# Substitutions in a nanobody designed against LpqN

The target is the putative lipoprotein LpqN from Mycolicibacterium: MPASDDEPGACAESAAPLLELKAQAPGEPELALPQPDGWVRSMKLDSELIRGIIVNDALRANEFSPNAGVTLEDLTGKVETPQQAFDAELNGVTQVGGAIESRTPSTRCGQPAMIADYRIQGRPATALIVVAKNNDKLYAATLTVQTAEPDNPTYAKDKKTILDGFQLELPKQ

The starting nanobody, numbered sequentially like the target, is: QLQLVESGGGLVQAGGSMRLSCAASRNIRYNELGWHRQAPGKQRELVAKIARDKGTAADSVKGRFTISRDNTKNTVYLQMNSLKVEDTAVYYCAAVAIWDFDEYWGQGTQVTVSS

This is the structural model for those sequences.
């Protein structure tokens, strides 16, 4: 049994070094994701929405390199509850032709979360959607991990490491 | 699978205006969209991008170029004003799907600004 965690809402410990994704505006959560061996940071797509992507070219199959990426959306005033935020994110998947195969409520870093498995363009993906709400703001941070070859055991191990160790920390104040 | 086709390029006089269009073959509501350009002998550079309804332009064209989109027509636009000779380049439309981070690129449209 793990020792008591004396800080409620602590994130799970990462089994790989953390890649920190710095906040871009006051009040945003601080984000980080595990970066296992072989997964390389790509800044090519960085934006206010896409906060960070890591890519594993060594596991490339069917002209697709596995990747894990984090988006952060400010949903303040657009939704009011975590469930509404989950619904909005998953409705987006279906609007572009994705097929949701499972939805599993969860908790990450003491925040409401949803794990969704889906397919889009024939490839399986898993999204971890974490909703961070404070007095003034409601954010959805979405970590998506995907591949064209889901049965690759290195990918499966790395996917679990990345999803289990995702970090989200609301700023104090 | 997403195809992007640029149009609206051509020859324009310095100080003039031009609007580029990029037609997408399917729904772009959930894509981050952008325009890039490549001048002869230079690397491709970002000109403007739009995520949801917030567009930003690169510093080199800020105040002169505006990106916008019409999701009902699956089209993204680049309005270019106060054109300069140094804006001469091939302009490419790009899209990133935000649920799989696939990149899609058009084949480009030439913009030539004469003095």
């Amino acid at each position: 049994m793990p020792a008591s965690d004396d800080e409620p809402g602590a994130c799970a410990e990462s089994a790989a070094p953390l890649l920190e994704l710095k906040a871009q505006a006051p009040g945003e959560p601080e984000l980080a994701l595990p970066q296992p061996d072989g997964w390389v940071r790509s800044m090519k797509l960085d934006s206010e929405l896409i906060r960070g992507i890591i890519v594993n070219d060594a596991l490339r199959a069917n002209e697709f390199s596995p990747n894990a990426g984090v988006t952060l959306e400010d949903l303040t005033g657009k939704v009011e509850t975590p469930q509404q935020a989950f619904d909005a994110e998953l409705n987006g998947v279906t609007q572009v032709g994705g097929a949701i195969e499972s939805r599993t409520p969860s908790t990450r870093c003491g925040q409401p979360a949803m794990i969704a498995d889906y397919r889009i363009q024939g490839r399986p993906a898993t999204a971890l959607i974490v909703v961070a709400k404070n007095n003034d703001k409601l954010y959805a941070a979405t970590l998506t991990v995907q591949t064209a070859e889901p049965d690759n055991p290195t990918y499966a191990k790395d996917k679990k490491t990345i999803l289990d160790g995702f970090q989200l920390e609301l700023p104090k104040q | 699978q997403l195809q992007l086709v640029e149009s609206g390029g051509g020859l324009v006089q310095a100080g003039g205006s031009m609007r580029l269009s990029c037609a997408a073959s399917r729904n772009i509501r959930y894509n981050e969209l952008g325009w890039h350009r490549q001048a002869p002998g230079k690397q491709r550079e970002l000109v403007a991008k739009i995520a949801r309804d917030k567009g930003t332009a690169a510093d080199s064209v800020k105040g002169r170029f505006t990106i916008s989109r019409d999701n009902t027509k699956n089209t993204v636009y680049l309005q270019m004003n106060s054109l300069k000779v140094e804006d001469t380049a091939v302009y490419y439309c790009a899209a990133v799907a935000i649920w799989d981070f696939d990149e899609y690129w058009g084949q480009g449209t030439q913009v030539t600004v004469s003095s």

Every structure and every effect on binding described here is computed, and none has been checked by experiment.

1. What does Y30H do in the nanobody's CDR1 loop, where tyrosine rests against G92 and Q95 on a target helix? The substitution is predicted to be neutral, so the starting design remains the running best. Histidine keeps the contact with G92 and forms a hydrogen bond to Q95, suggesting that a smaller, polar ring can do a comparable job.

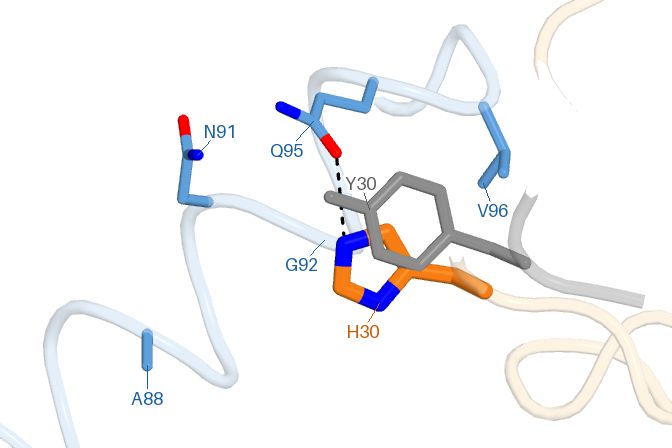
Y30H near target N91, G92, Q95 and V96, with the old side chain in gray, the new one in orange and target residues in blue. Dashes in these pictures mark polar contacts in a single prediction; only those that persist from model to model count as bonds in the text.

2. How does E103V fare in CDR3, where glutamate forms a salt bridge with target K44 and lies against target L45? Predicted affinity is essentially unchanged, and E103 stays. Valine gives up the charge pair but still meets L45, so the salt bridge may contribute little overall.

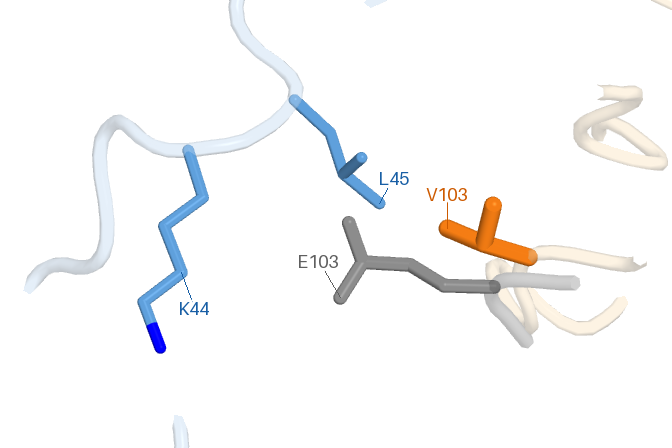
E103V beside target K44 and L45.

3. What happens with F101L, at a CDR3 phenylalanine that nestles against target I50, I53 and G69? Predicted affinity decreases sharply, and F101 is retained. The mutant cannot be placed reliably on the target, so its contacts are unknown. Leucine is also hydrophobic, which suggests that this site depends on the size and flat shape of the ring.

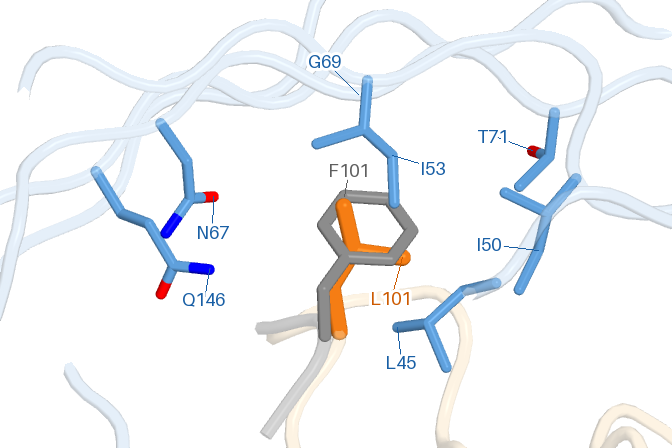
F101L among target residues including I50, I53 and G69.

4. And what of F101Y, which adds a hydroxyl to the ring lying on target I50, I53 and G69? This mutant is predicted to bind more weakly and is set aside. Tyrosine keeps those contacts, reaches target T71 and hydrogen bonds to the G69 backbone, while binder R26 gains a contact with target V96. The extra contacts do not explain the decline, though burying a hydroxyl may cost more than its hydrogen bond repays.

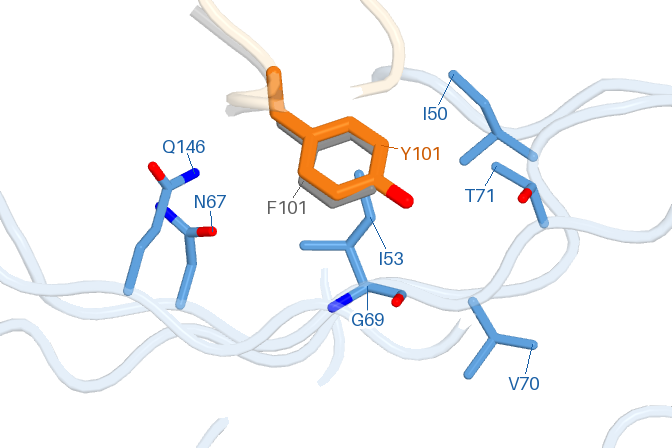
F101Y with target I50, I53, G69 and T71.

5. What comes of pairing K54F with W99N? In CDR2, K54 lies against target E48 and forms a salt bridge with it. In CDR3, W99 covers target G92, V93 and V96, and its backbone hydrogen bonds to target Y118. The pair is predicted to be severely damaging, and neither substitution is kept. Modeling yields no trustworthy arrangement of the complex. A polar asparagine may suit the hydrophobic helix face poorly, but the two effects cannot be separated.

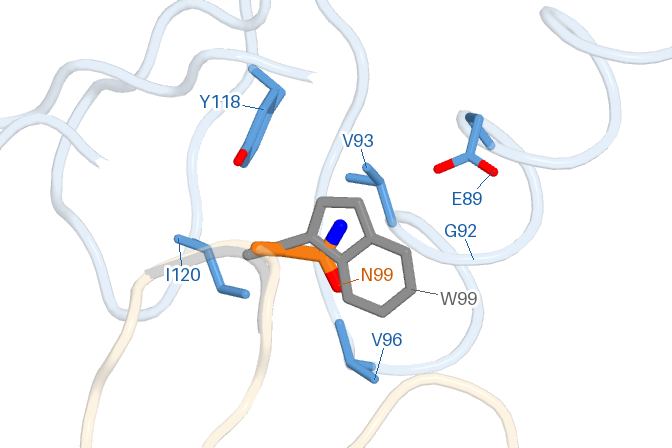
W99N near target G92, V93, V96 and Y118.

6. How does K54T alone compare, replacing the lysine that pairs with target E48? It is predicted to be harmless, and the running best stays as it is. Threonine only grazes E48, so this salt bridge appears dispensable. That casts suspicion on W99N in the previous mutant, although threonine is no direct test of phenylalanine at position 54.

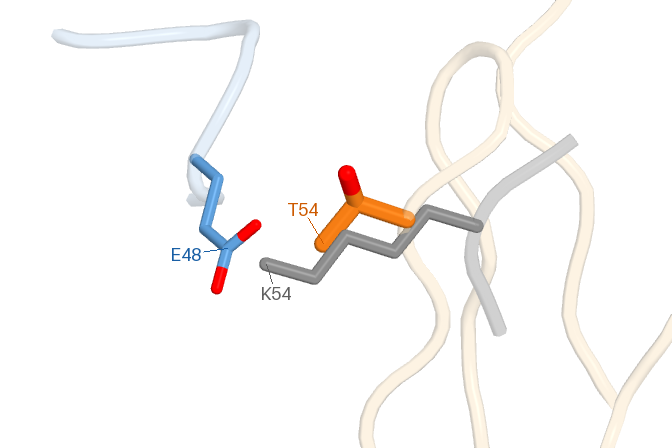
K54T beside target E48.

7. What does W99A do, removing the large ring from target G92, V93 and V96 at a position whose backbone bonds to target Y118? Predicted affinity increases greatly, and this mutant becomes the running best. Alanine preserves the backbone hydrogen bond and fits against V93 and Y118, while neighboring binder I98 gains a contact with target I50. Tryptophan may have crowded the site, whereas a small nonpolar side chain could let CDR3 settle without burying a polar group, as asparagine might.

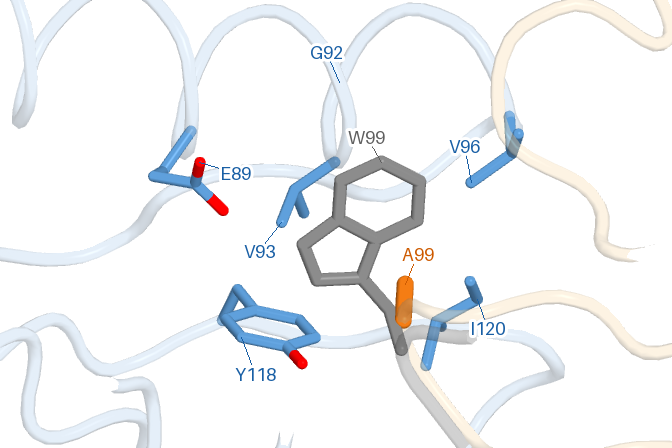
W99A with target G92, V93, V96 and Y118.

8. With A99 in place, what is the effect of D100L? This CDR3 aspartate touches target I120, forms a salt bridge with target R123 and bonds through its backbone to target Q146. The substitution is predicted to be deleterious and is dropped. Leucine retains the I120 and Q146 contacts and adds target Q121, but the salt bridge disappears and binder A99 loses touch with target V93. The cost may come from the lost charge, the added hydrophobic bulk among polar neighbors, or both.

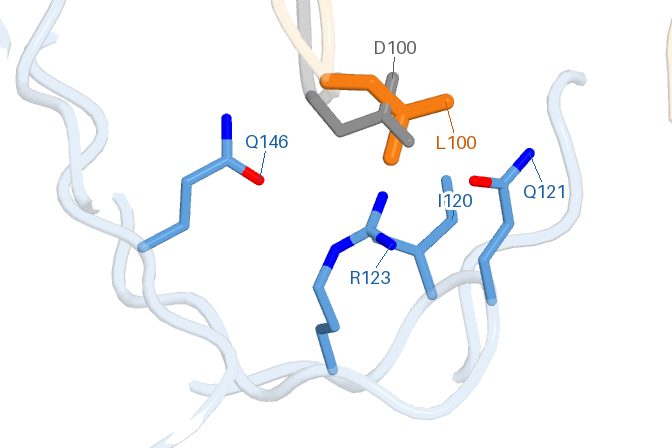
D100L among target I120, Q121, R123 and Q146.

9. Does N27H change anything in CDR1, where asparagine hydrogen bonds to target Q95? Predicted affinity holds about level, so N27 remains. Histidine makes only glancing contact with Q95. The original hydrogen bond is probably worth little, as is common where water can satisfy the same groups.

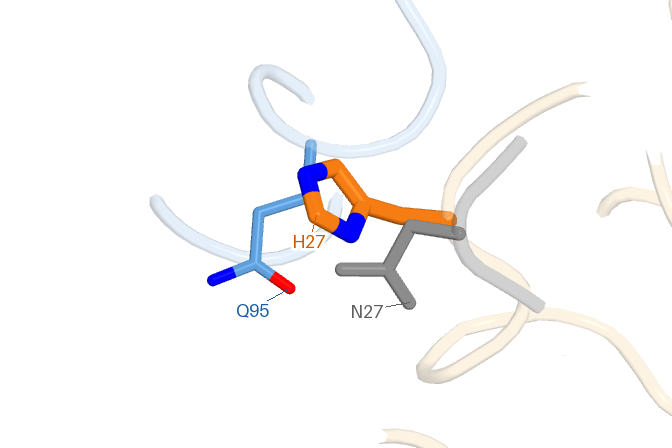
N27H beside target Q95.

10. What if N27H and D100L come together, altering both the asparagine bonded to target Q95 and the aspartate that meets target I120, R123 and Q146? The double mutant is predicted to bind more weakly than the running best and is not carried forward. H27 now rests on Q95, while L100 touches I120 and target Q121 and keeps its backbone bond to Q146, without a salt bridge. Given the single mutants, D100L is the likely cause.

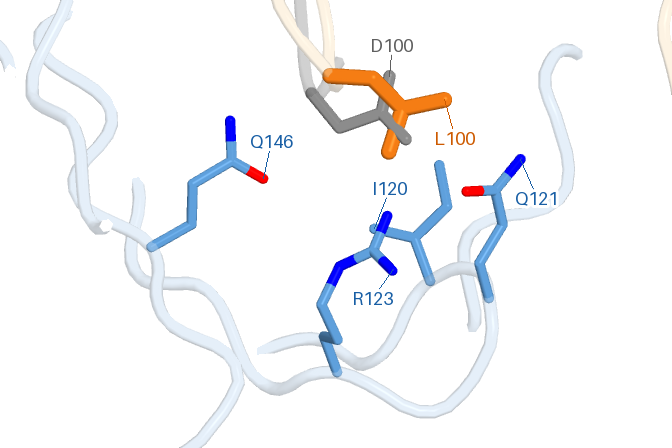
D100L in the double mutant, with target I120, Q121, R123 and Q146.

11. How does R52Y play out in CDR2, where arginine forms a salt bridge with target E73? It is predicted to be tolerated, with no clear gain, and R52 stays. Tyrosine lies against target L49 and E73 and donates a hydrogen bond to the glutamate. These contacts plausibly make up for the missing charge pair.

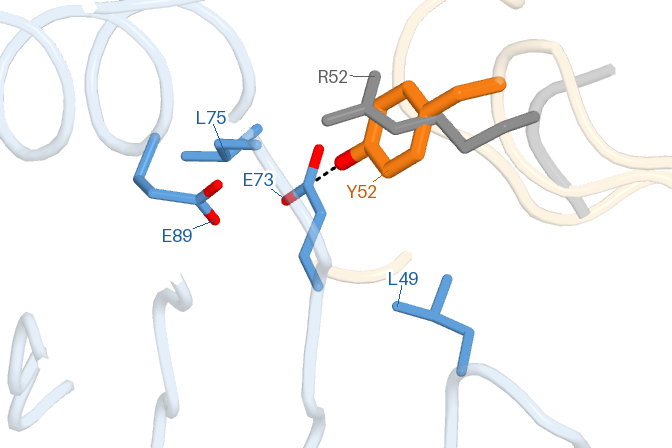
R52Y near target L49, E73, L75 and E89.

12. What follows from N31Y, at a CDR1 asparagine that only brushes target V96? The mutant is predicted to bind more tightly, so Y31 joins A99 in the running best. Tyrosine makes solid contact with that valine on the target helix. Its broad ring probably covers nonpolar surface that the short, polar asparagine leaves exposed.

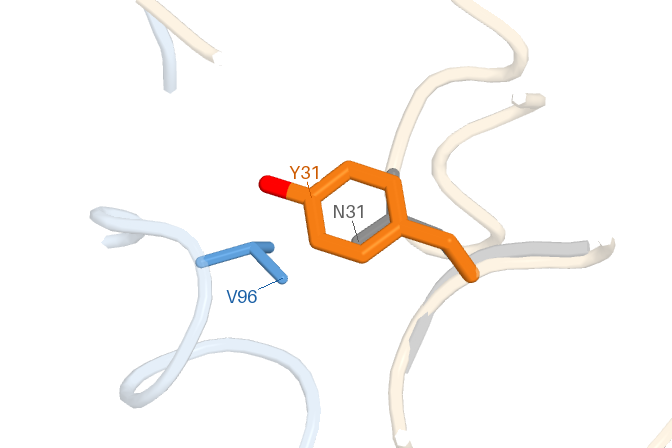
N31Y beside target V96.

13. What about R26L, where the CDR1 arginine skims target Q95, V96 and G97? The substitution is predicted to be neutral and is not adopted. Leucine finds no consistent contact with the target. With so little contact beforehand, there is presumably little to lose.

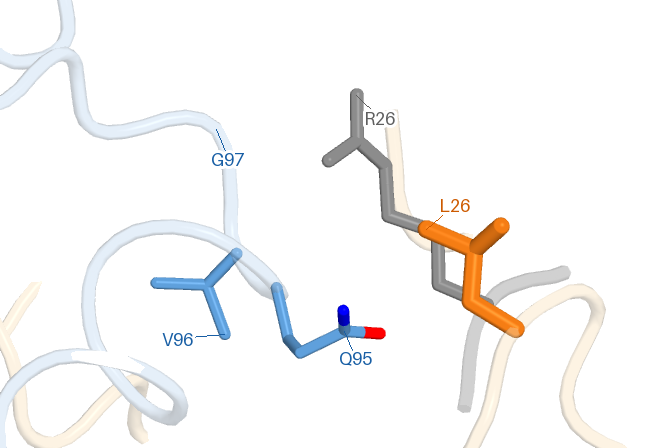
R26L near target Q95, V96 and G97.

14. How do D100L and D102N behave together? Both CDR3 aspartates form salt bridges with target R123, and D100 also meets target I120 and Q146. Predicted affinity decreases, leaving the running best unchanged. L100 keeps the I120 contact and the backbone bond to Q146, while N102 scarcely reaches target Q121. Both salt bridges vanish, as does the contact between binder I98 and target I50. Leaving R123 unpaired may hurt, but D100L is unfavorable alone, so the share due to D102N is unclear.

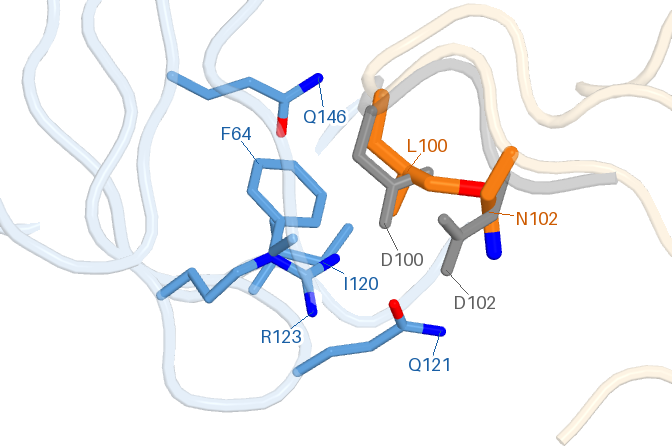
D100L and D102N with target I120, Q121, R123 and Q146.

15. What does Y31L do, exchanging the ring on target V96 for a branched hydrophobic side chain? It is predicted to be harmful, and Y31 is retained. Leucine makes only faint contact with the valine, although binder A99 picks up contact with target Y118. Since asparagine and leucine both fall short here, the ring's reach and shape seem to matter more than hydrophobicity alone.

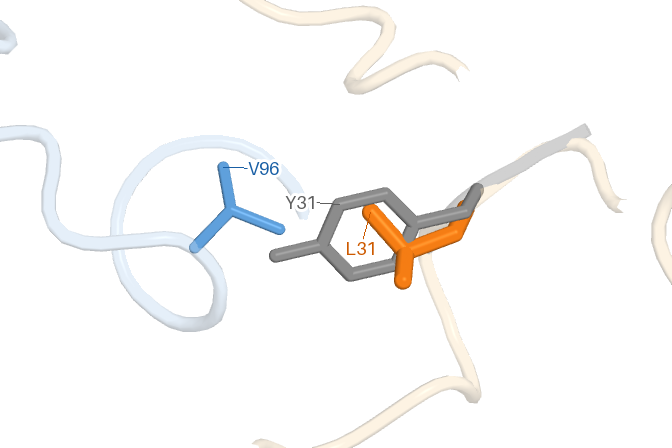
Y31L beside target V96.

16. What results from combining E32V with D100S? In CDR1, E32 hydrogen bonds to target S47, while D100 touches target I120, pairs with target R123 and bonds through its backbone to target Q146. The combination is predicted to be beneficial, and both substitutions enter the running best. V32 lightly touches target S47 and I50, and S100 keeps the I120 and Q146 contacts without the salt bridge. Binder R52, A97 and F101 gain contacts with target L49, V96 and T144, respectively, while binder I98 loses target I50. The smaller, uncharged residues may let the loops reseat, though neither can be credited alone. A charge at position 100 appears optional here, hinting that leucine's bulk is part of its problem.

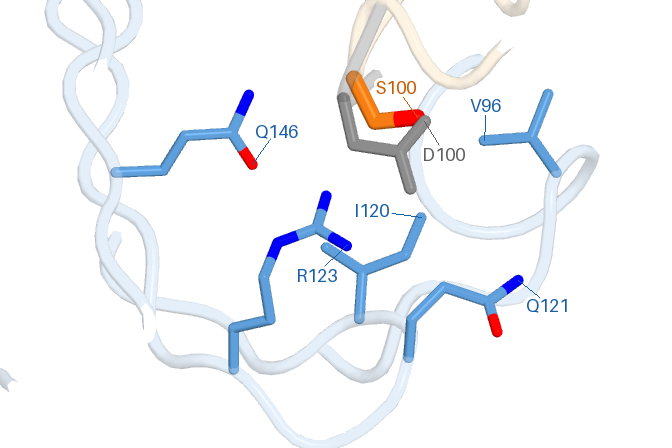
D100S with target V96, I120, Q121, R123 and Q146.

17. Where do N27F and D102Y lead, given that binder N27 now just grazes target Q95 and binder D102 pairs with target R123? Together they are predicted to be damaging, and both are left behind. F27 still hardly meets Q95, and Y102 trades the salt bridge for contact with target Q121. Binder Y30, V32 and A99 gain contacts with target V96, I50 and Y118, respectively, while binder A97 loses target V96. Removing the remaining charge partner of R123 is a plausible cause, but N27F could also contribute.

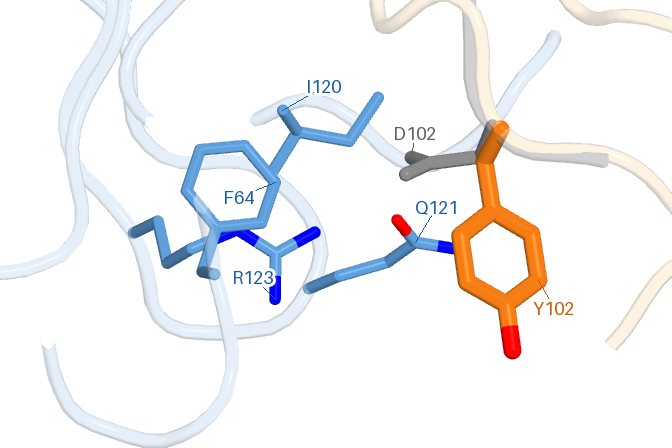
D102Y near target F64, I120, Q121 and R123.

18. How does F101N fare, putting a small amide where the ring contacts target I50, I53, G69 and T144? Predicted affinity decreases steeply, so F101 stays. Asparagine hydrogen bonds to target N67 but loses the ring's packing. Binder R26, K54 and E103 also lose interactions with target Q95, E48 and L45, respectively. Such widespread changes suggest that phenylalanine anchors the whole interface.

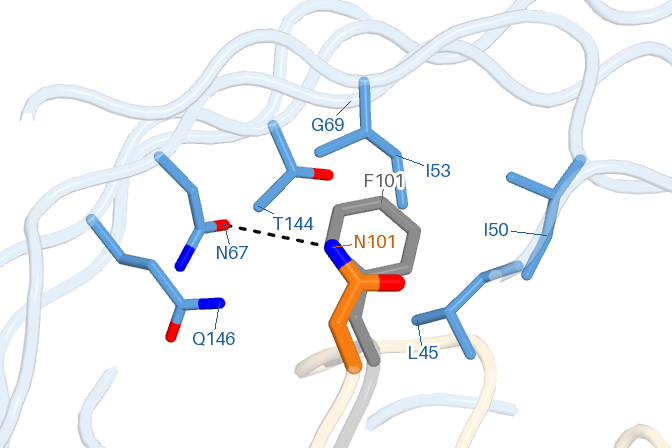
F101N among target I50, I53, N67, G69 and T144.

The best design overall is mutant 16, which carries N31Y, E32V, W99A and D100S. Its interface is modeled with confidence, and it is predicted to bind far more tightly than the starting nanobody.

Its sequence is: QLQLVESGGGLVQAGGSMRLSCAASRNIRYYVLGWHRQAPGKQRELVAKIARDKGTAADSVKGRFTISRDNTKNTVYLQMNSLKVEDTAVYYCAAVAIASFDEYWGQGTQVTVSS

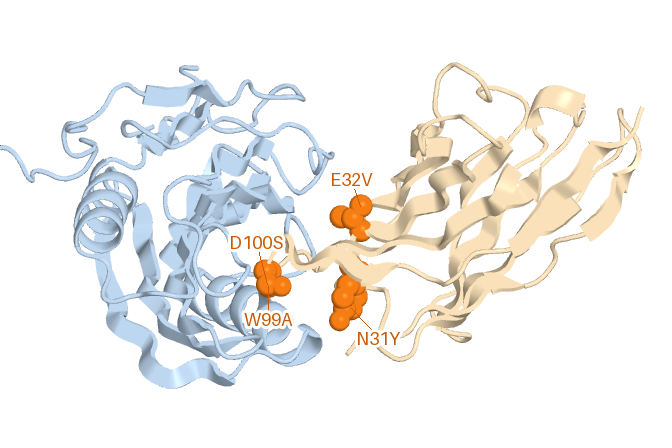
The whole final complex, with the target in pale blue, the binder in pale orange and the side chains that differ from the start as orange spheres.

The predictions favor an interface built around CDR3, with phenylalanine at binder position 101 against target I50, I53, G69 and T144. Leucine and asparagine are strongly disfavored there, and even tyrosine lowers predicted affinity. Beside this anchor, small side chains do best: alanine at 99 and, at least alongside valine at 32, serine at 100. Positions 99 and 100 hydrogen bond to target Y118 and Q146 through their backbones, which takes no large side chain.

In CDR1, the predictions favor tyrosine at 31 to cover target V96. Keeping binder D102 opposite target R123 also looks prudent, although that position is only ever changed in double mutants. Binder positions 26, 27, 30, 52, 54 and 103 each tolerate the single substitution tried, even when it removes a salt bridge or hydrogen bond.

The choices to avoid, according to these models, are replacing the phenylalanine at 101, using tryptophan at 99, and putting leucine at 31 or 100. Predicted binding to LpqN is strongest with aromatic rings at 31 and 101 and compact residues just before the CDR3 anchor.